# Nanobody substitutions against a Natrialbaceae metal-binding protein

The starting nanobody covered a mostly helical, hydrophobic surface of a metal-binding protein from Natrialbaceae, bordered by charged residues. It used all three complementarity-determining regions (CDRs) and part of its framework. All structures and outcomes were computed, not measured experimentally.

Target: MRRDELINLHALLREIRGAMADRGDVHPEAFAAYDHQRTRPMHVHRAKRDHKRAVRLLLWGIVRSITVETEVPAPRQ

Starting nanobody: QVQLVETGGGLVQAGGSLRLSCAASGRTFSSYFMAWFRQAPGTEREFVALITSGGITLYADSVKGRFVISRDNDKNMAYLQMNSLKSEDTAIYYCGAFILTSGGGSGGRVVFYYWGQGTQVTVSS

The predicted pose of the binder on its target:
Amino acid sequence: MRRDELINLHALLREIRGAMADRGDVHPEAFAAYDHQRTRPMHVHRAKRDHKRAVRLLLWGIVRSITVETEVPAPRQ
Amino acid sequence: QVQLVETGGGLVQAGGSLRLSCAASGRTFSSYFMAWFRQAPGTEREFVALITSGGITLYADSVKGRFVISRDNDKNMAYLQMNSLKSEDTAIYYCGAFILTSGGGSGGRVVFYYWGQGTQVTVSS
């Protein structure tokens, strides 16, 4: 994956987290590891590996928030 | 609204392989993050694999190196290739989708979560 594509993905995942949080769908502890590290999408000069680590931490937080919200796949309709 | 249909489950011997497919309906499939979760009786649903719209993959440690998630945006499909299957892989496997879209009429952002009904995978020893 190109560096600029990785940074764009990092930014998109921040947007997804924000939208989930606005709906109350975020499990706050799920993102603690991301919040502890300091790389943000605007830090375009930080290493590709730092952005990749940040992306993985955001993905884990998102996945954990969904798992907690939907324990068994029962339609909420 | 998105509908997801899983196929490809079945009975397989330990050490064998199986490929799950997830057909997604709806516009903008290329914008979805696709994921597989699984659930065995008496356990919580467990994350298996995820692929972003941009092709970055994430795997649970228990399946890393054995399972491969992929997608075909032209066919609106996600796939889970499961190799070197073990009895502990026995579960109902669920395909899931995330989408980020503009909010209806307000211009805000909304994330939707959609799940299929699941497909049974049974690994005999």

Numbering is sequential along each chain. Each mutant was made from the current lead nanobody and compared with it, and its substitutions were kept only if it became the lead.

## Threonine 52 to serine, arginine 109 to leucine

Thr52 in CDR2 touched target Leu9, and Arg109 in CDR3 touched target Glu15. The pair was a heavy loser for predicted binding. No reliable pose emerged, but removing a positive charge beside a glutamate may have contributed.

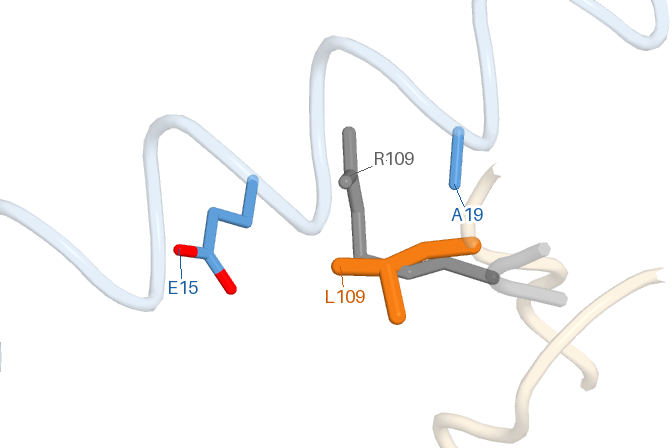
Arginine 109 to leucine near target Glu15 and Ala19, with the old side chain gray, the new orange and the target's residues blue. The close-ups each come from a single predicted structure, whose polar contacts are dashed; the text follows the consensus of the predictions, so the two can differ.

## Valine 111 to methionine, phenylalanine 112 to glutamine

In CDR3, Val111 contacted target Ile16 and Ala19 and made a backbone hydrogen bond to target Arg23, which Phe112 grazed. Predicted affinity went down. The complex was too uncertain to explain why.

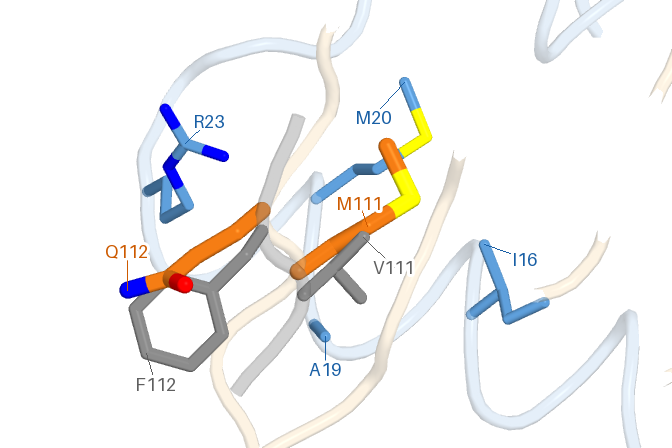
Valine 111 to methionine and phenylalanine 112 to glutamine, near target Ile16, Ala19 and Arg23.

## Threonine 52 to serine, tyrosine 113 to phenylalanine

Thr52 met target Leu9, while Tyr113 in CDR3 lay against target Met20 and Ile66. The modelled interaction was weaker than the current lead's. Without a dependable structure, neither the lost methyl nor the lost hydroxyl could be blamed.

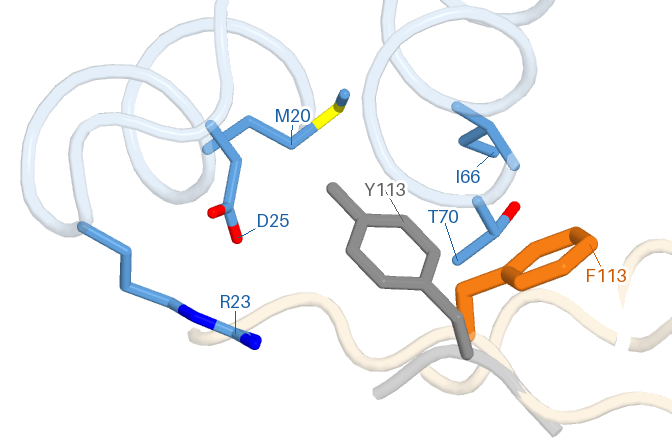
Tyrosine 113 to phenylalanine, overlaid on the earlier pose, near target Met20, Asp25 and Ile66.

## Leucine 58 to aspartate

Leu58 in CDR2 rested on target Leu59. The substitution was a predicted winner and became the current lead. The binder shifted: Asp58 met target Met1, and framework Arg45 hydrogen-bonded to the backbone of target Val63. The gain may have reflected this repositioning more than the new charge.

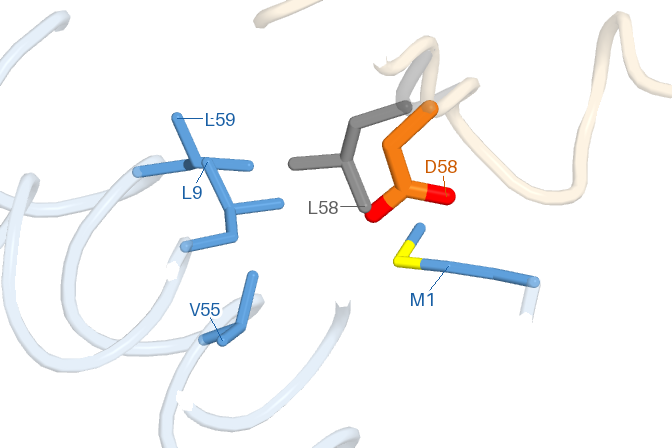
Leucine 58 to aspartate near target Met1 and Leu59, with the old binder overlaid on the new pose.

## Threonine 57 to isoleucine, phenylalanine 112 to leucine

Thr57 in CDR2 grazed target Met1, and Phe112 brushed target Arg23 and Gln77. Computed affinity fell. Both new residues remained peripheral, but binder Arg45 lost hydrogen bonds to the target backbone, a possible indirect cause.

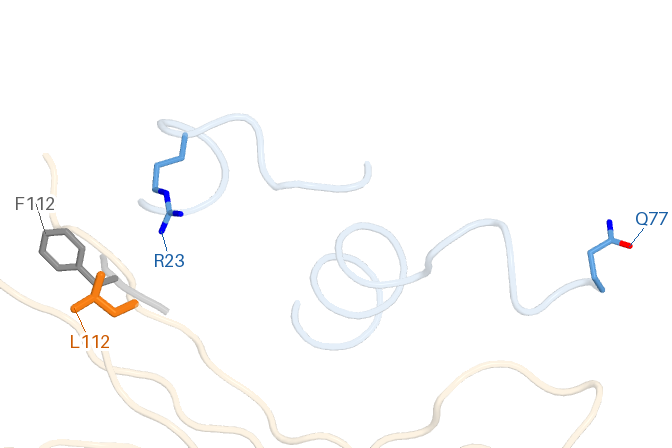
Phenylalanine 112 to leucine near target Arg23 and Gln77.

## Aspartate 58 to tyrosine, tyrosine 113 to phenylalanine

Asp58 touched target Met1, while Tyr113 contacted target Met20 and Arg23 and hydrogen-bonded to target Asp25. The predicted interaction was far weaker than the current lead's, with no reliable pose. Phenylalanine cannot make that hydrogen bond, though added bulk at 58 may also have mattered.

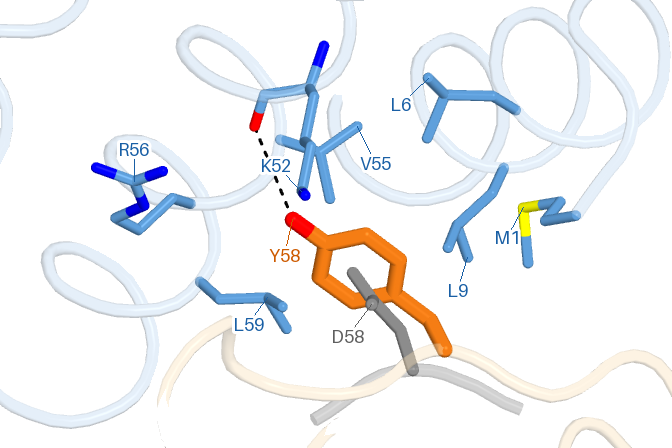
Aspartate 58 to tyrosine near target Met1, Arg56 and Leu59.

## Serine 102 to glycine, valine 110 to glycine

Neither CDR3 residue touched the target consistently. The pair won on predicted binding and was carried forward. Gly110 brushed target Ala19, and neighboring Arg109 gained contacts with target Gly18 and Ala19 and a salt bridge to target Asp22. Glycine's backbone freedom may have let the loop settle against the helix.

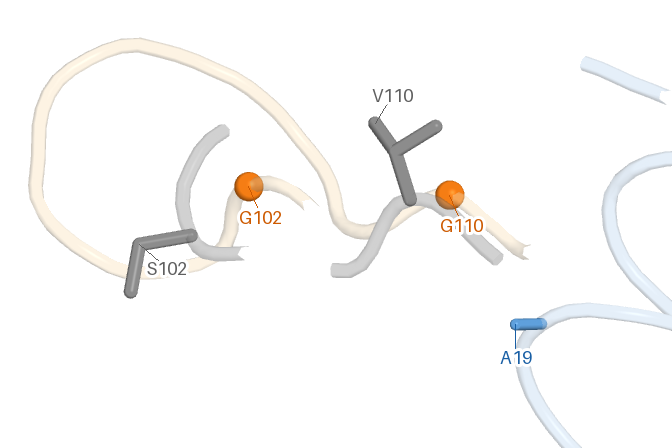
Serine 102 to glycine and valine 110 to glycine, with target Ala19.

## Leucine 100 to aspartate

Leu100 in CDR3 lay against target Leu12, Glu15 and Ile16. Predicted affinity dropped sharply, and the binder could not be placed confidently. Aspartate probably suited neither the hydrophobic patch nor the adjacent negative charge.

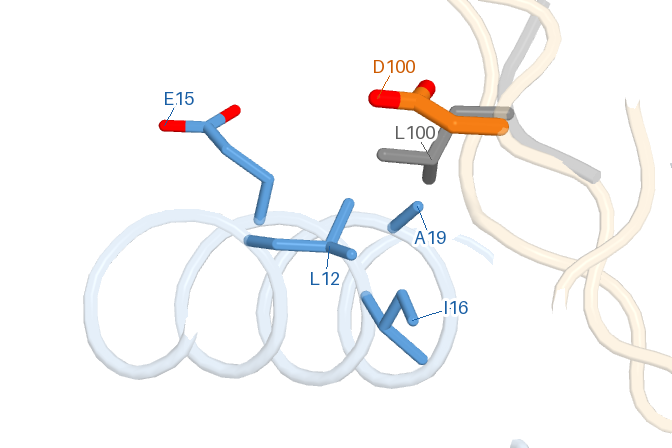
Leucine 100 to aspartate, overlaid on the earlier pose, near target Leu12, Glu15 and Ile16.

## Aspartate 58 to asparagine, valine 111 to proline

Asp58 touched target Met1 and by now formed a salt bridge with target Arg56. Val111 contacted target Ala19 and Met20. The modelled interaction was far weaker than the current lead's, and its geometry was uncertain. Asparagine lacks the charge, while proline restricts the backbone and removes its amide hydrogen, so either could have been responsible.

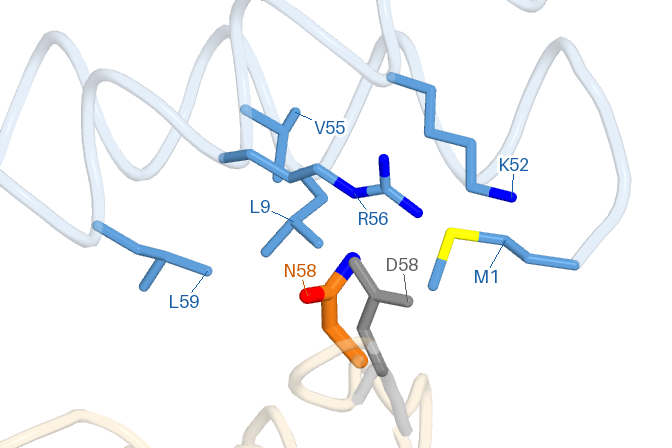
Aspartate 58 to asparagine near target Met1 and Arg56.

## Tyrosine 113 to methionine

Tyr113 contacted target Met20, Ile66 and Arg76 and hydrogen-bonded to target Asp25. The substitution was a loser for predicted binding. Met113 kept only target Met20, suggesting that the ring and its hydroxyl had been useful.

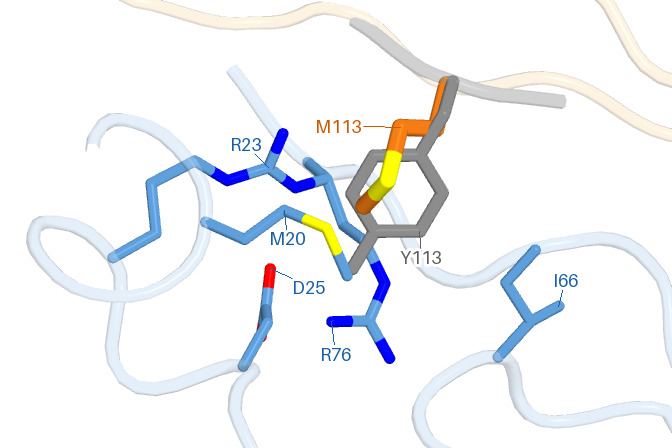
Tyrosine 113 to methionine near target Met20, Asp25 and Ile66.

## Leucine 50 to methionine, threonine 101 to asparagine

Leu50 in CDR2 touched target Leu9 and Leu59, and Thr101 in CDR3 grazed target Gln77. Expected affinity went down. Met50 kept the same partners, and Asn101 had no stable contact. Binder Phe33 and Leu100 lost packing around target Leu12 and Ile16, perhaps outweighing gains elsewhere.

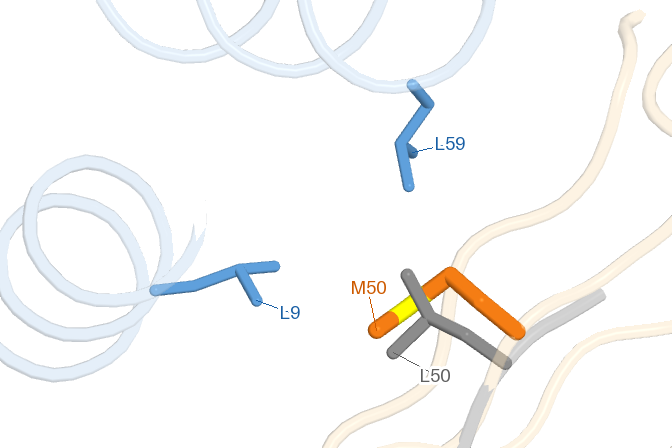
Leucine 50 to methionine near target Leu9 and Leu59.

## Phenylalanine 112 to asparagine

Phe112 rested on Pro75 and Gln77 in the target's tail. The computed interaction was weaker than the current lead's. Asn112 only brushed target Arg23, and binder Tyr113 lost target Arg76, so the phenyl ring had probably helped hold the tail.

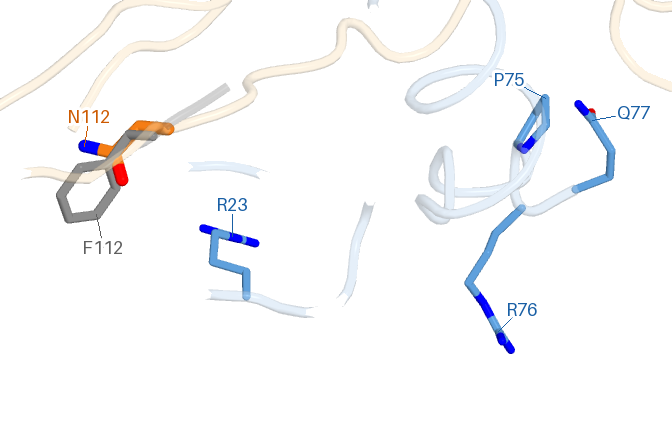
Phenylalanine 112 to asparagine near target Arg23, Pro75 and Gln77.

## Leucine 50 to threonine, isoleucine 56 to phenylalanine

In CDR2, Leu50 contacted target Leu9 and Leu59, and Ile56 contacted target Met1 and Glu5. The pair lost heavily on predicted binding and gave no trustworthy pose. Threonine may have been too small and polar, or phenylalanine too bulky.

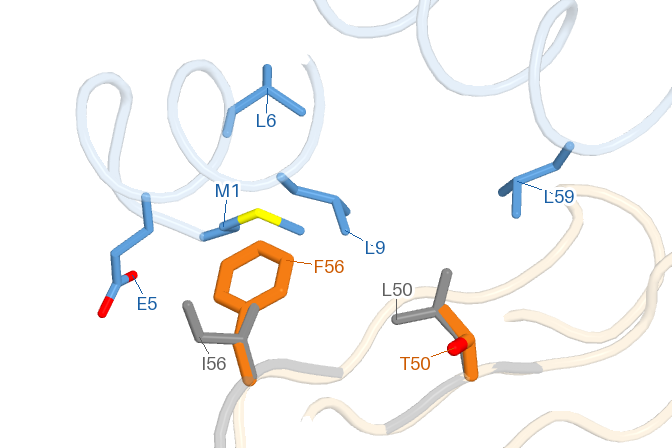
Leucine 50 to threonine and isoleucine 56 to phenylalanine, overlaid on the earlier pose, near target Met1, Leu9 and Leu59.

## Aspartate 58 to leucine

Asp58 touched target Met1 and paired with target Arg56. Under this reversion, predicted affinity went up, and the mutant became the current lead. The pose shifted again: Leu58 met target Leu59 and Trp60, and binder Arg45 reached target Thr70 and Val72. Because aspartate had won earlier, the preference apparently depended on the CDR3 glycines acquired in between.

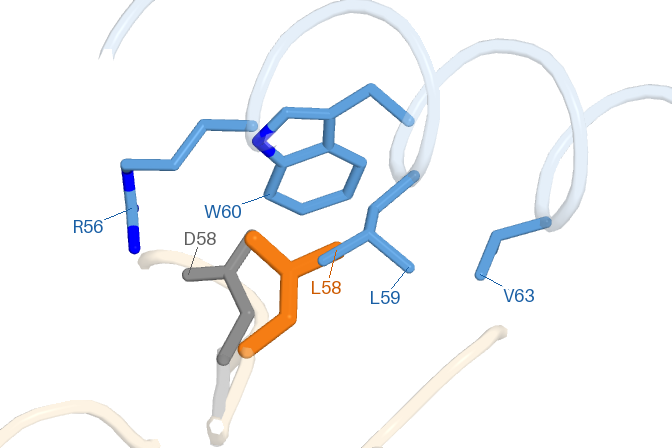
Aspartate 58 to leucine near target Arg56, Leu59 and Trp60, with the old binder overlaid on the new pose.

## Isoleucine 56 to glycine, glycine 110 to valine

Ile56 lay against target Met1 and Leu9, and Gly110 brushed target Ala19. The modelled interaction was far weaker than the current lead's. Gly56 only grazed target Met1, Val110 made no lasting contact, and the binder moved, pulling its Arg45 from target Thr70 and Val72. Lost hydrophobic packing, a stiffer loop or both could explain the result.

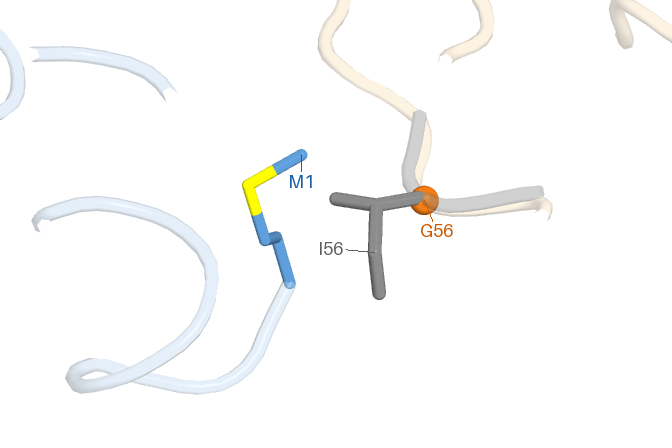
Isoleucine 56 to glycine near target Met1, with the old binder overlaid on the new pose.

## Phenylalanine 98 to leucine, threonine 101 to isoleucine

In CDR3, Phe98 touched target Ile62 and Ile66, while Thr101 had no stable contact. The pair was a predicted winner and became the current lead. Leu98 met target Ile16, Ile101 remained without a steady partner, and binder Thr52 and Tyr113 gained target Leu9 and Met20, respectively. Leucine may have allowed a closer fit, although its effect was not isolated.

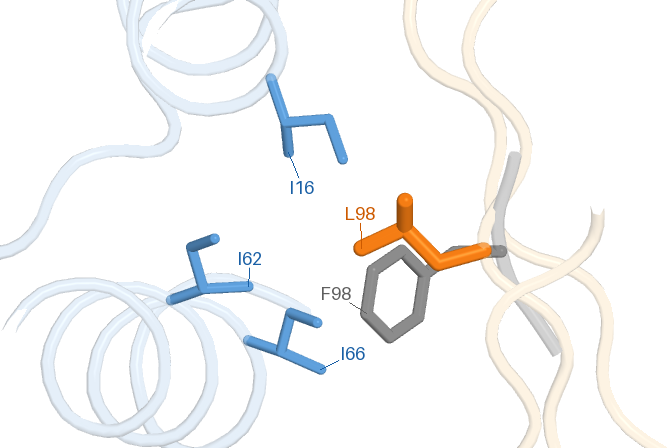
Phenylalanine 98 to leucine near target Ile16, Ile62 and Ile66.

## Leucine 98 to alanine

Leu98 rested on target Ile16. Computed affinity fell. Ala98 made no consistent contact, and binder Tyr113 lost packing against target Met20 and Asp25. Alanine was probably too short to fill the space.

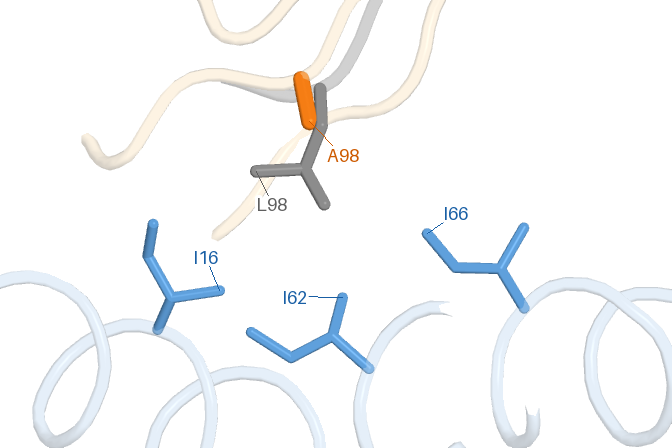
Leucine 98 to alanine near target Ile16, Ile62 and Ile66.

## The best design and what the target favored

The best design carried phenylalanine 98 to leucine, threonine 101 to isoleucine, serine 102 to glycine and valine 110 to glycine. It was predicted to bind far better than the starting nanobody, with a confidently modelled interface.

Final nanobody: QVQLVETGGGLVQAGGSLRLSCAASGRTFSSYFMAWFRQAPGTEREFVALITSGGITLYADSVKGRFVISRDNDKNMAYLQMNSLKSEDTAIYYCGALILIGGGGSGGRGVFYYWGQGTQVTVSS

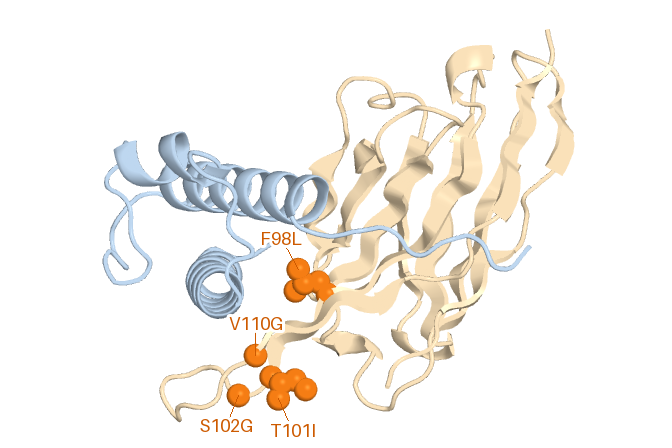
The final complex, with the target pale blue, the binder pale orange and side chains that differ from the start as orange spheres.

The predictions favored medium-sized aliphatic side chains over the target's hydrophobic surface: binder Leu98 and Leu100 at target Ile16, Val111 at target Ala19 and Met20, and Ile56 at target Met1 and Leu9. Binder Leu58 suited target Leu59 and Trp60, but outperformed aspartate only once glycines occupied 102 and 110. The binder's Phe33, Phe37, Phe47 and Trp115 supplied aromatic packing, and its Arg45 hydrogen-bonded to the target backbone, though none of these was varied.

At the polar edge, the predictions favored binder Arg109 for target Glu15 and Asp22, Tyr113 for target Asp25, and phenylalanine at 112. They disfavored a negative charge at 100, alanine at 98, asparagine at 112 and methionine at 113. Changes at binder positions 50, 52, 56, 57, 109 and 111 also fared poorly, but only ever appeared in pairs, so their individual costs remained uncertain.